Changes to a nanobody against a cupin domain-containing protein

The target is a cupin domain-containing protein from Trebonia sp.

Target sequence: MSGRAVLCDGEGIQSGLSRFTEVTGPVQWTLPGRETFLVLEGAARIEIDDGQVLELTAGDIASLPAGARTTWYLTTPFKEFWVIASAA

Starting nanobody, numbered sequentially along the chain: QVQLQESGGGLVQAGGSLRLTCALSERTISSYVMGWFRQPPGKEREFVASLFRGGSITHYTDSVKGRFTISRDNAENTLYLQMNSLKTEDTAVYYCAATDFKGGDSAQLYDYWGQGTQVTVSS

A model of the two together, with the target as the first chain:
């Protein structure tokens, strides 16, 4: 992971920017809350534990539900803007 | 710069309990997503538990759910892992981790790591 900025953090909502330049394997990510994100650079193949697969490139927006177990295969450099809304 | 120091490891019999402690320096613990990871002998480091910065959202790996509890004390700037009903399979070096970012169950999403504390569960 090469860089990030947290842009909003309060009241169960967090948002920010992430940039990944050197990732040598898939990233495991179990969502602590609903995550909505925009791919800004690169691509991601996301495998979700319910069998769904998302294939996303720059300009794509997706939203993943709280509790989903996901595996992200990134084409780097990968950049995203994301928002995570956590249930109380 | 965040520094993390684990303590509380040791030798314990199966069925026993231990409480691990991770002390943070320089920064306020409630600003971070905190995690516990472990590395069993001869295996890769694996996720154990995480606590998100609001303090109410937790995640546990399936094998420890119901036996381990992650918590923190903001006044003492300290993270805890209460480990009950310990099994020999819980033997590992346990690591505390922190990030002001996403964290969760992915080691790649944590920026700061402790040096580890050994937990050995004997039969």
């Amino acid at each position: 992971m090469s860089g990030r900025a947290v842009l909003c953090d309060g009241e169960g909502i967090q948002s920010g920017l992430s940039r990944f330049t050197e990732v040598t394997g898939p990233v495991q990510w179990t969502l602590p809350g609903r995550e909505t994100f925009l791919v800004l650079e690169g691509a991601a193949r996301i495998e979700i534990d319910d069998g769904q697969v998302l294939e996303l490139t720059a300009g794509d927006i997706a939203s993943l539900p709280a509790g989903a177990r996901t595996t992200w295969y990134l084409t780097t450099p990968f950049k995203e803007f994301w928002v995570i809304a956590s249930a109380a | 710069q965040v520094q993390l120091q684990e303590s509380g490891g040791g030798l314990v019999q199966a069925g026993g309990s231990l409480r691990l402690t991770c002390a943070l320096s320089e920064r306020t613990i409630s600003s971070y997503v905190m995690g516990w990871f472990r590395q069993p002998p001869g295996k890769e480091r694996e996720f154990v538990a995480s606590l998100f910065r609001g303090g109410s959202i937790t995640h546990y790996t399936d094998s420890v759910k119901g036996r381990f509890t992650i918590s923190r004390d903001n006044a003492e700037n300290t993270l805890y892992l209460q480990m009950n009903s310990l099994k020999t399979e819980d033997t590992a070096v346990y690591y505390c981790a922190a990030t002001d970012f996403k964290g969760g169950d992915s080691a790649q999403l944590y920026d700061y790591w402790g040096q580890g504390t050994q937990v050995t569960v004997s039969s």

Every structure and every ranking below was computed by a structure prediction model, and none of it has been tested in the laboratory.

The first step combined three mutations in CDR3 of the binder: Lys102→Phe, Gly104→Val and Leu109→Ile. The variant ranked lower than the starting design, which stayed the running best. In that design Lys102 lay against the target's Trp29 and Trp82 and formed salt bridges with its Glu35 and Glu80. Leu109 packed against Val27 and Trp29, while Gly104 only grazed Trp29. The model could not place the new side chains reliably. Phenylalanine has no charge to offer two glutamates, which may be the reason, but the three mutations were not separated.

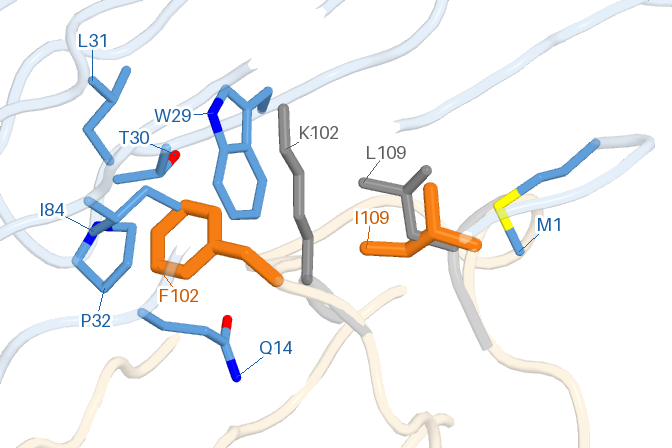
Close-up of Lys102→Phe and Leu109→Ile, with the variant laid onto the earlier design's pose, the old side chains gray, the new ones orange, and target residues including Trp29, Pro32 and Ile84 blue. Only one of the repeated predictions is pictured each time, with dashes for its possible hydrogen bonds; the description keeps to bonds found in a majority of the models.

The next step, also in CDR3, brought together Gly104→Ser, Asp105→Tyr and Asp111→Asn. By the model, this variant was less likely to bind, and the starting design was kept. There, the Asp105 side chain hydrogen-bonded to both the backbone and the side chain of the target's Thr30 and packed against it, and Asp111 formed a salt bridge with Arg4. No dependable position emerged for the replacements. One plausible cause is that tyrosine is bulkier than aspartate and lacks its carboxylate, although the partner mutations may have contributed.

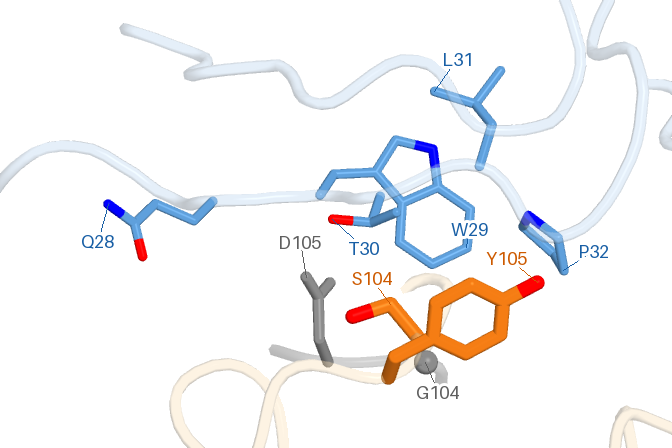
Close-up of Asp105→Tyr and Gly104→Ser, with target residues Gln28, Trp29, Thr30, Leu31 and Pro32 drawn.

Three more CDR3 mutations followed on the starting design: Thr99→Ile, Phe101→Tyr and Gln108→Asn. Together they were predicted to be harmful, so none was carried forward. Phe101 had packed on the target's Met1, Arg4 and Ser18, and the Gln108 side chain had hydrogen-bonded to the backbone of Pro26. Thr99 made only slight contact with Arg4. The new contacts could not be read with confidence. Asparagine is shorter than glutamine and may not have reached the backbone as well, but this step cannot single out position 108.

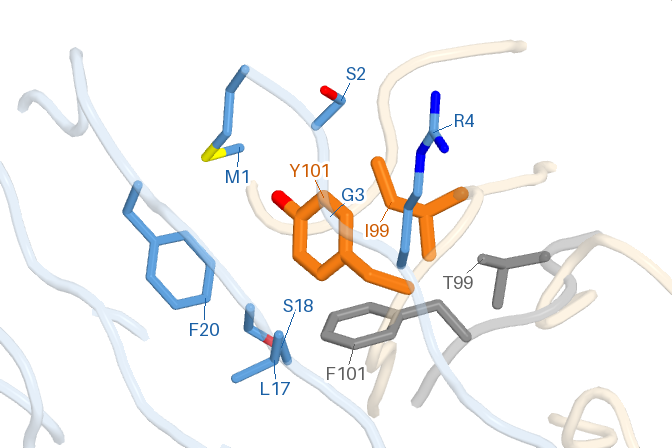
Close-up of Phe101→Tyr and Thr99→Ile, with target residues Met1, Arg4, Leu17, Ser18 and Phe20 among those drawn.

Thr99→Ile returned in the following step, this time with Lys102→Phe and Asp111→Leu. The combination ranked below the running best, which did not change. Two charged binder residues had become hydrophobic: Lys102, which paired with the target's Glu35 and Glu80, and Asp111, which paired with Arg4. The variant's own contacts remained uncertain. The loss of lysine's positive charge opposite two acidic residues is a reasonable explanation, though not an isolated one.

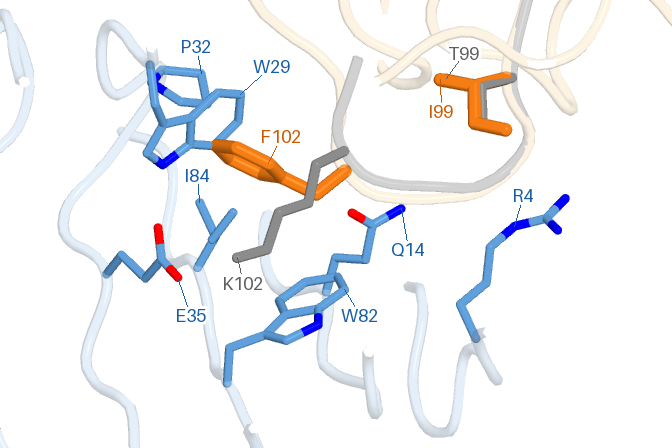
Close-up of Lys102→Phe and Thr99→Ile, with the variant laid onto the earlier design's pose and target residues including Arg4, Trp29, Glu35 and Trp82 drawn.

A step spanning two loops joined Ile57→Thr in CDR2 to Gly104→Arg and Asp111→Arg in CDR3. It was expected to reduce affinity, and the starting design stood. Ile57 had packed on the target's Pro32 and Ser86, Gly104 had brushed Trp29, and Asp111 had formed its salt bridge with Arg4. The model gave no trustworthy view of the replacements. Arg111 would put a positive charge where a negative one had faced the target's arginine, so repulsion is one possible cause. The result does not show how Thr57 behaves alone.

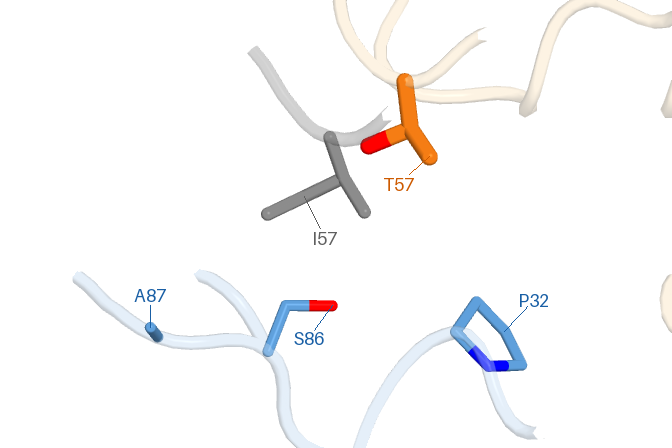
Close-up of Ile57→Thr, with target residues Pro32, Ser86 and Ala87 drawn.

The next variant carried Arg53→Tyr and Ile57→Pro in CDR2 and Gly103→Asp in CDR3. The trio was predicted to be deleterious, and all three mutations were dropped. Arg53 had formed a salt bridge with the target's Asp9, Ile57 had packed on Pro32 and Ser86, and Gly103 had made marginal contact with Trp29. How the new residues sat was unclear. Tyrosine cannot replace arginine's charge opposite an aspartate, which may account for part of the loss.

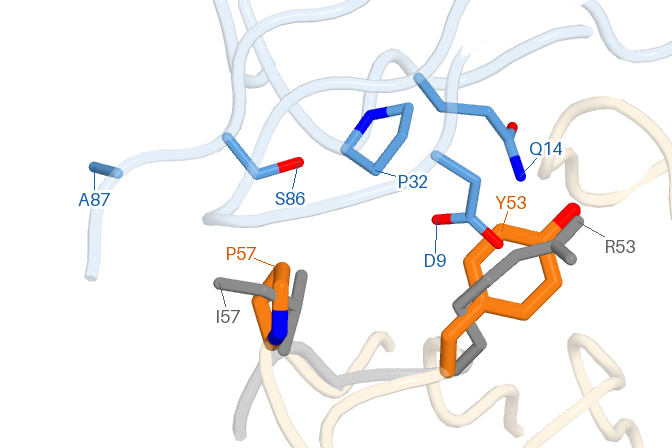
Close-up of Arg53→Tyr and Ile57→Pro, with the variant laid onto the earlier design's pose and target residues Asp9, Gln14, Pro32, Ser86 and Ala87 drawn.

Lys102→Gln was then made alone on the starting design. This single mutation ranked lower, and Lys102 was retained. The lysine had packed against the target's Trp29 and Trp82 while forming salt bridges with Glu35 and Glu80. Glutamine is polar but neutral, so it cannot form those salt bridges, and that is the likeliest reason for the drop. The glutamine's own contacts were not resolved. With no other mutation present, the predicted cost belongs to position 102.

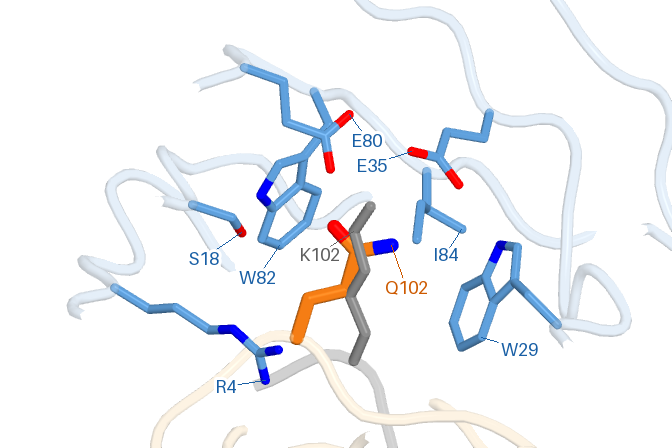
Close-up of Lys102→Gln, with target residues including Trp29, Glu35, Glu80 and Trp82 drawn.

Another CDR3 set consisted of Phe101→Leu, Gly104→Glu and Ser106→Val. The model considered it less likely to bind than the running best, which again remained the starting design. Phe101 had packed on the target's Met1, Arg4 and Ser18, Gly104 had just met Trp29, and the Ser106 side chain had hydrogen-bonded to the backbone of Gln28. No reliable contacts were available for the variant. Valine's side chain cannot hydrogen-bond as serine's can, a possible reason that still leaves the other two mutations untested on their own.

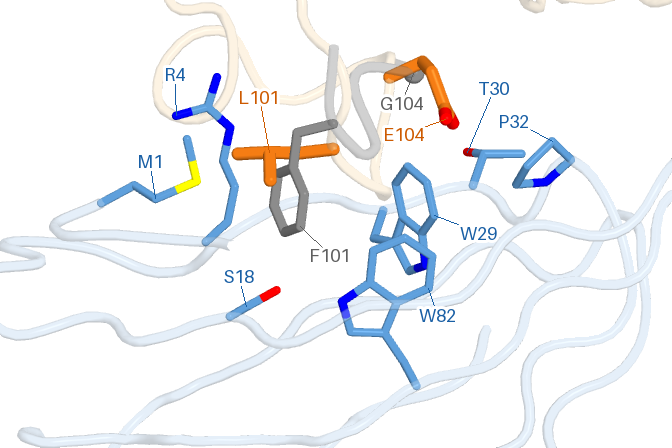
Close-up of Phe101→Leu and Gly104→Glu, with the variant laid onto the earlier design's pose and target residues including Met1, Arg4, Ser18 and Trp29 drawn.

The step after that put Phe52→Trp in CDR2 together with Phe101→Asn and Ser106→Asp in CDR3. It ranked higher than the starting design and became the running best, with all three mutations carried forward. Phe52 had packed only on the target's Pro32, whereas Trp52 packed on both Trp29 and Pro32. Asn101 gave up contacts with Met1 and Arg4 but hydrogen-bonded to Ser18 and packed on it. Asp106 kept the hydrogen bond to the backbone of Gln28 and added packing on Val27 and Gln28. Nearby, Gln108 gained a hydrogen bond to the backbone of Thr24, and Asp105 packed on Gln28 instead of Thr30. The salt bridge between Asp111 and Arg4 disappeared, so the predicted gain did not depend on it. Tryptophan's larger aromatic surface may have helped, but credit cannot be divided among the three.

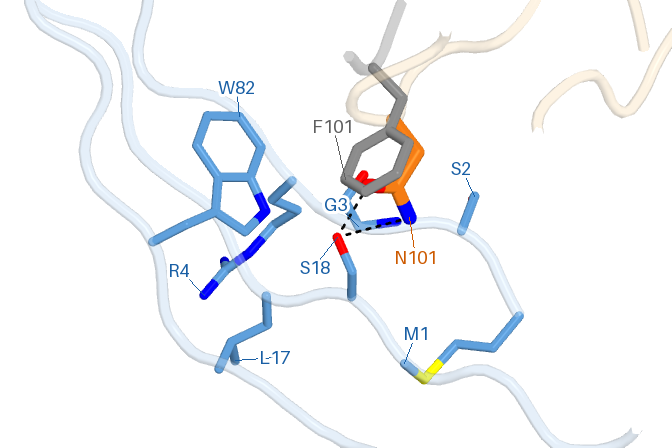
Close-up of Phe101→Asn, with target residues including Met1, Arg4, Leu17, Ser18 and Trp82 drawn.

From this new running best, Asp106→Glu was made alone. It was predicted to be harmful, and Asp106 stayed. The aspartate had packed on the target's Val27 and Gln28 and hydrogen-bonded to the backbone of Gln28. Glutamate keeps the negative charge but is longer, so its length probably suits this spot less well. Its contacts could not be placed with confidence.

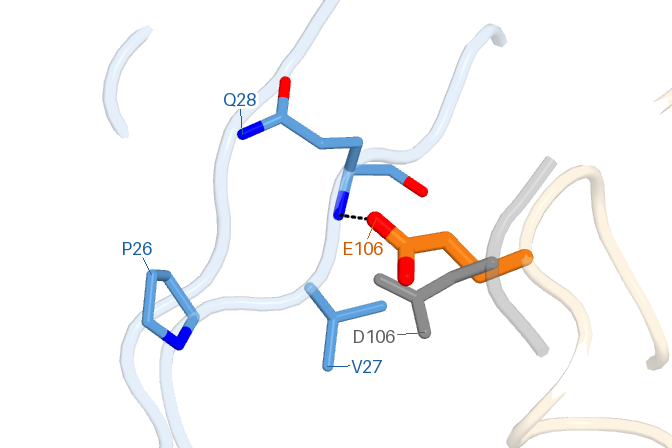
Close-up of Asp106→Glu, with target residues Pro26, Val27 and Gln28 drawn.

Ile57→Thr, seen earlier in a trio, was next made alone in CDR2. On this background it was expected to enhance affinity, and it joined the running best. Thr57 kept the packing on the target's Pro32 and lost that on Ser86. In return it gained a backbone-to-backbone hydrogen bond with Ala88 and a side-chain hydrogen bond to the backbone of the same residue. Ser56 now packed on Ala88, and Asp105 again packed on Thr30. The likely advantage is threonine's hydroxyl, which can hydrogen-bond where isoleucine's side chain cannot.

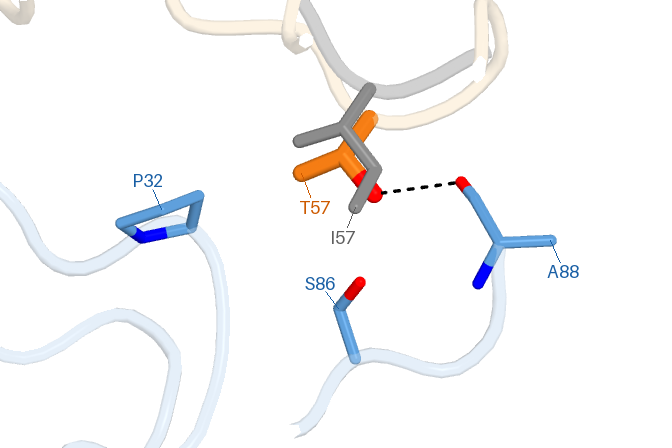
Close-up of Ile57→Thr, with target residues Pro32, Ser86 and Ala88 drawn.

Ser56→Val in CDR2 was then combined with Thr99→Ser and Leu109→Tyr in CDR3. The set was predicted to be beneficial, and all three mutations entered the running best. Val56 still packed on the target's Ala88 and added a backbone-to-backbone hydrogen bond with it. Ser99, like Thr99 before it, made only minor contact with Met1. Leu109 had packed on Phe20 and Val27, and Tyr109 extended that packing to Met1 and Trp29. Asn101 also gained packing on Ser18. Tyrosine's larger, aromatic side chain could explain the wider contact at position 109, but the step did not isolate its effect.

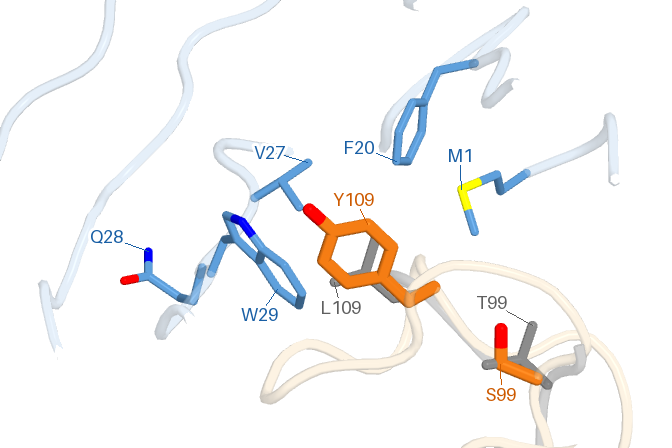
Close-up of Leu109→Tyr and Thr99→Ser, with target residues Met1, Phe20, Val27, Gln28 and Trp29 drawn.

Asp105→Gly came next as a single CDR3 mutation. It ranked far lower, and the aspartate was kept. In the running best, the Asp105 side chain hydrogen-bonded to the backbone of the target's Trp29 and Thr30 and to the side chain of Thr30, and the residue packed on Gln28, Trp29 and Thr30. Glycine has no side chain with which to make such contacts, which is probably why the predicted loss was so large. The variant's arrangement was itself uncertain.

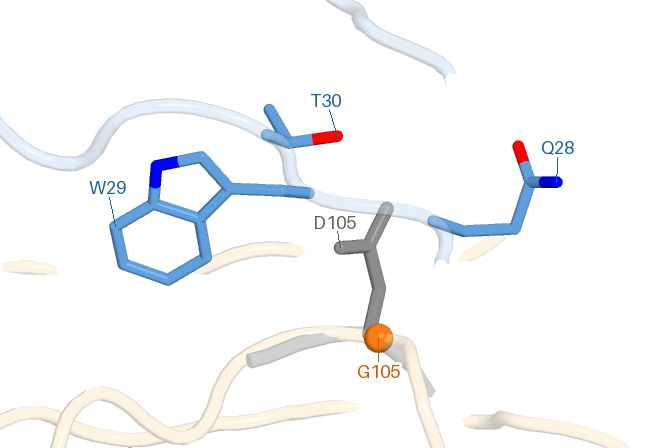
Close-up of Asp105→Gly, with the variant laid onto the earlier design's pose and target residues Gln28, Trp29 and Thr30 drawn.

Ser99→Tyr was also made alone, in the same loop. By the model, this variant was far less likely to bind, and Ser99 remained. The serine had only lightly touched the target's Met1, so lost contacts do not explain the size of the drop. Tyrosine is much larger, and there may be too little room for it here, but its position was not resolved.

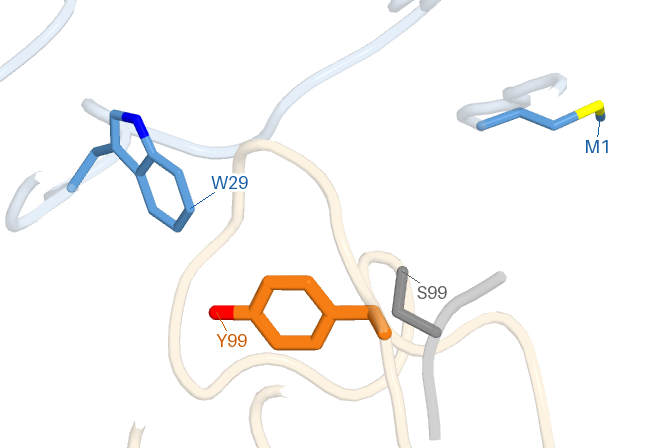
Close-up of Ser99→Tyr, with target residues Met1 and Trp29 drawn.

Trp52→Phe and Thr57→Ile, both in CDR2, restored two residues of the starting design and were combined with Asn101→Arg in CDR3. Together they were expected to reduce affinity greatly, and the running best was unchanged. Trp52 had packed on the target's Gln14, Pro32, Ile84, Ala87 and Ala88, and Thr57 had packed on Pro32 and hydrogen-bonded with Ala88. The Asn101 side chain had hydrogen-bonded to the backbone of Gly3 and Leu17 and to the side chains of Ser18 and Trp82. The replacements had no well-defined contacts. Isoleucine's lack of a hydroxyl is one likely cost, but the shares of the three cannot be told apart.

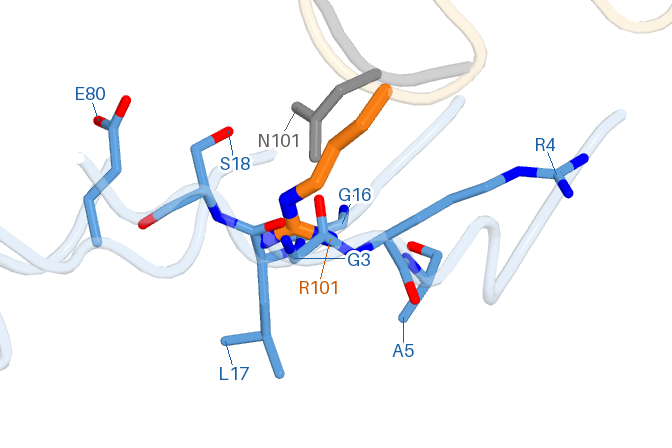
Close-up of Asn101→Arg, with the variant laid onto the earlier design's pose and target residues including Gly3, Arg4, Leu17, Ser18 and Glu80 drawn.

Gln108→Leu was a single mutation in CDR3. It was predicted to be strongly deleterious, and Gln108 was retained. The glutamine side chain had hydrogen-bonded to the backbone of the target's Thr24, Gly25 and Pro26. Here the model did place the replacement: Leu108 packed on Phe20, Val23 and Val27, and Asn101 lost its packing on Ser18. The new hydrophobic contacts apparently did not make up for the polar ones.

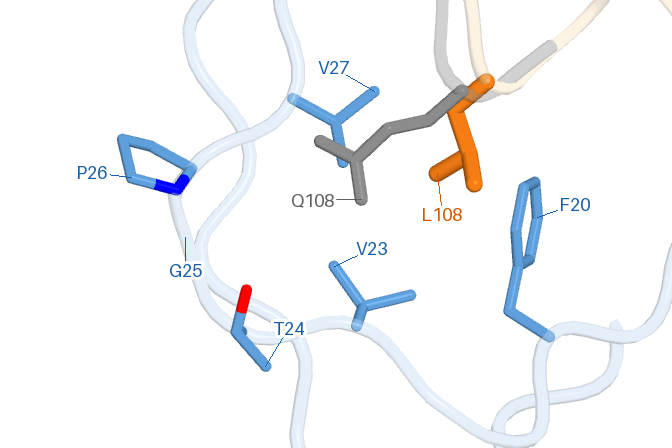
Close-up of Gln108→Leu, with target residues Phe20, Val23, Thr24, Gly25, Pro26 and Val27 drawn.

The following step joined Gly55→Gln and Thr57→Val in CDR2 to Gly104→Phe in CDR3. The variant ranked far below the running best, and none of its mutations was adopted. Gly55 had come only just within reach of the target's Ala88, and Gly104 had done the same with Trp29. Thr57 had packed on Pro32 and hydrogen-bonded with Ala88. The new contacts were not defined. Valine is close to threonine in size but has no hydroxyl, which may account for part of the loss, while both former glycines also became much bulkier.

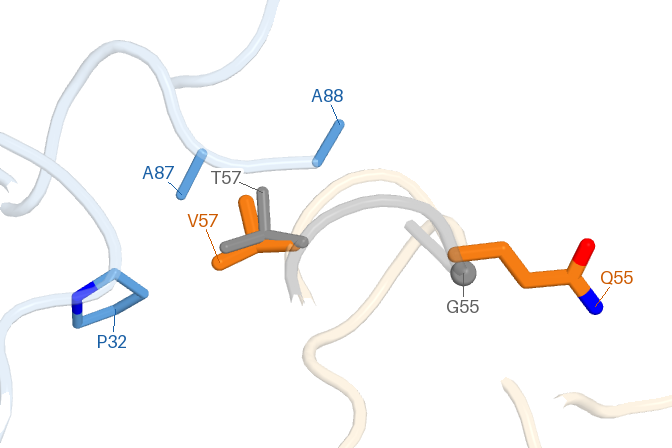
Close-up of Thr57→Val and Gly55→Gln, with the variant laid onto the earlier design's pose and target residues Pro32, Ala87 and Ala88 drawn.

Val56→Leu in CDR2 was tried with Asp100→Tyr and Tyr109→Val in CDR3. The combination was predicted to be very harmful, and the running best stood. Val56 had packed on the target's Ala88 and shared a backbone hydrogen bond with it, Asp100 had packed on Arg4, and Tyr109 had covered Met1, Phe20, Val27 and Trp29. The model offered no firm placement for the variant. Valine is smaller than tyrosine and has no aromatic ring, so reduced coverage at position 109 is a fair inference, though not a proven cause.

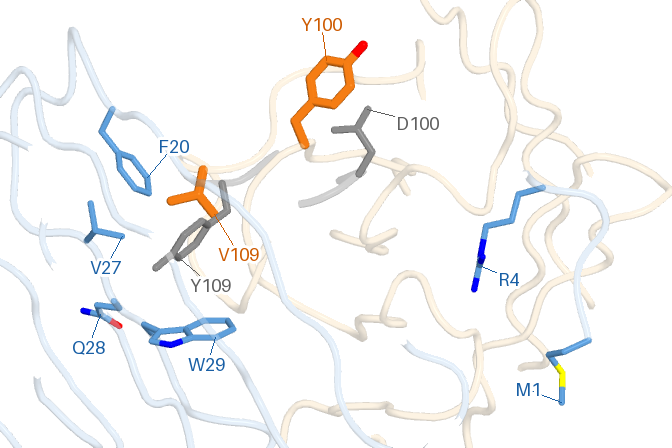
Close-up of Tyr109→Val and Asp100→Tyr, with target residues Met1, Arg4, Phe20, Val27, Gln28 and Trp29 drawn.

The best design overall was therefore the one reached when Ser56→Val, Thr99→Ser and Leu109→Tyr were added. It also carries Phe52→Trp, Ile57→Thr, Phe101→Asn and Ser106→Asp. It ranked far above the starting nanobody, with moderate confidence in its predicted interface.

Sequence of the best design: QVQLQESGGGLVQAGGSLRLTCALSERTISSYVMGWFRQPPGKEREFVASLWRGGVTTHYTDSVKGRFTISRDNAENTLYLQMNSLKTEDTAVYYCAASDNKGGDDAQYYDYWGQGTQVTVSS

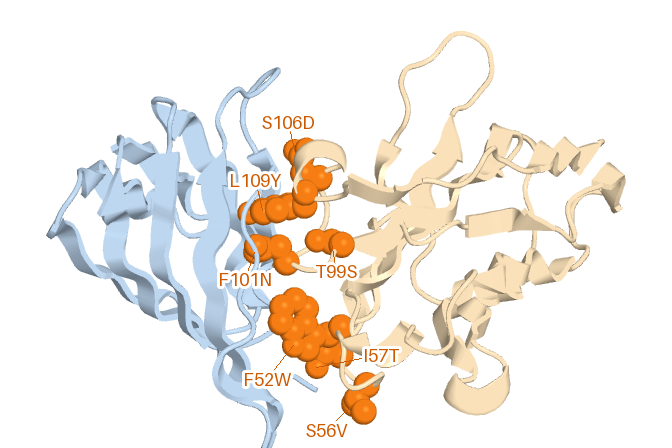
The whole final complex, with the target pale blue, the binder pale orange, and the side chains that differ from the start shown as orange spheres.

For this target, the predictions favor a binder that places a positive charge at position 102, between Trp29 and Trp82 and facing Glu35 and Glu80. Lysine fits that description, and glutamine alone was enough to lower the ranking. They also favor short acidic side chains at 105 and 106, along the target's Val27 to Thr30 stretch. Removing the side chain at 105 was very costly, and lengthening the one at 106 to glutamate was unfavorable. Position 108 needs a polar side chain that can reach the backbone of Thr24, Gly25 and Pro26. Leucine failed there alone, and the shorter asparagine appeared only in a losing combination.

In CDR2, threonine at 57 is favored for its hydrogen bonds with Ala88 as well as its packing on Pro32. Its benefit was seen alone on the improved background, and both later sets that replaced it ranked far lower. The evidence is less direct for large aromatic residues at 52 and 109, a small polar asparagine at 101 and valine at 56, because these were only ever changed in company.

The predictions advise against a bulky tyrosine at 99, and against giving up the lysine at 102 or the aspartate at 105. Larger residues at 104 appeared only in losing sets, so keeping glycine there is prudent rather than proven. The salt bridge from Asp111 to Arg4 seems dispensable, since the ranking rose when it vanished, but no replacement at 111 was tried alone.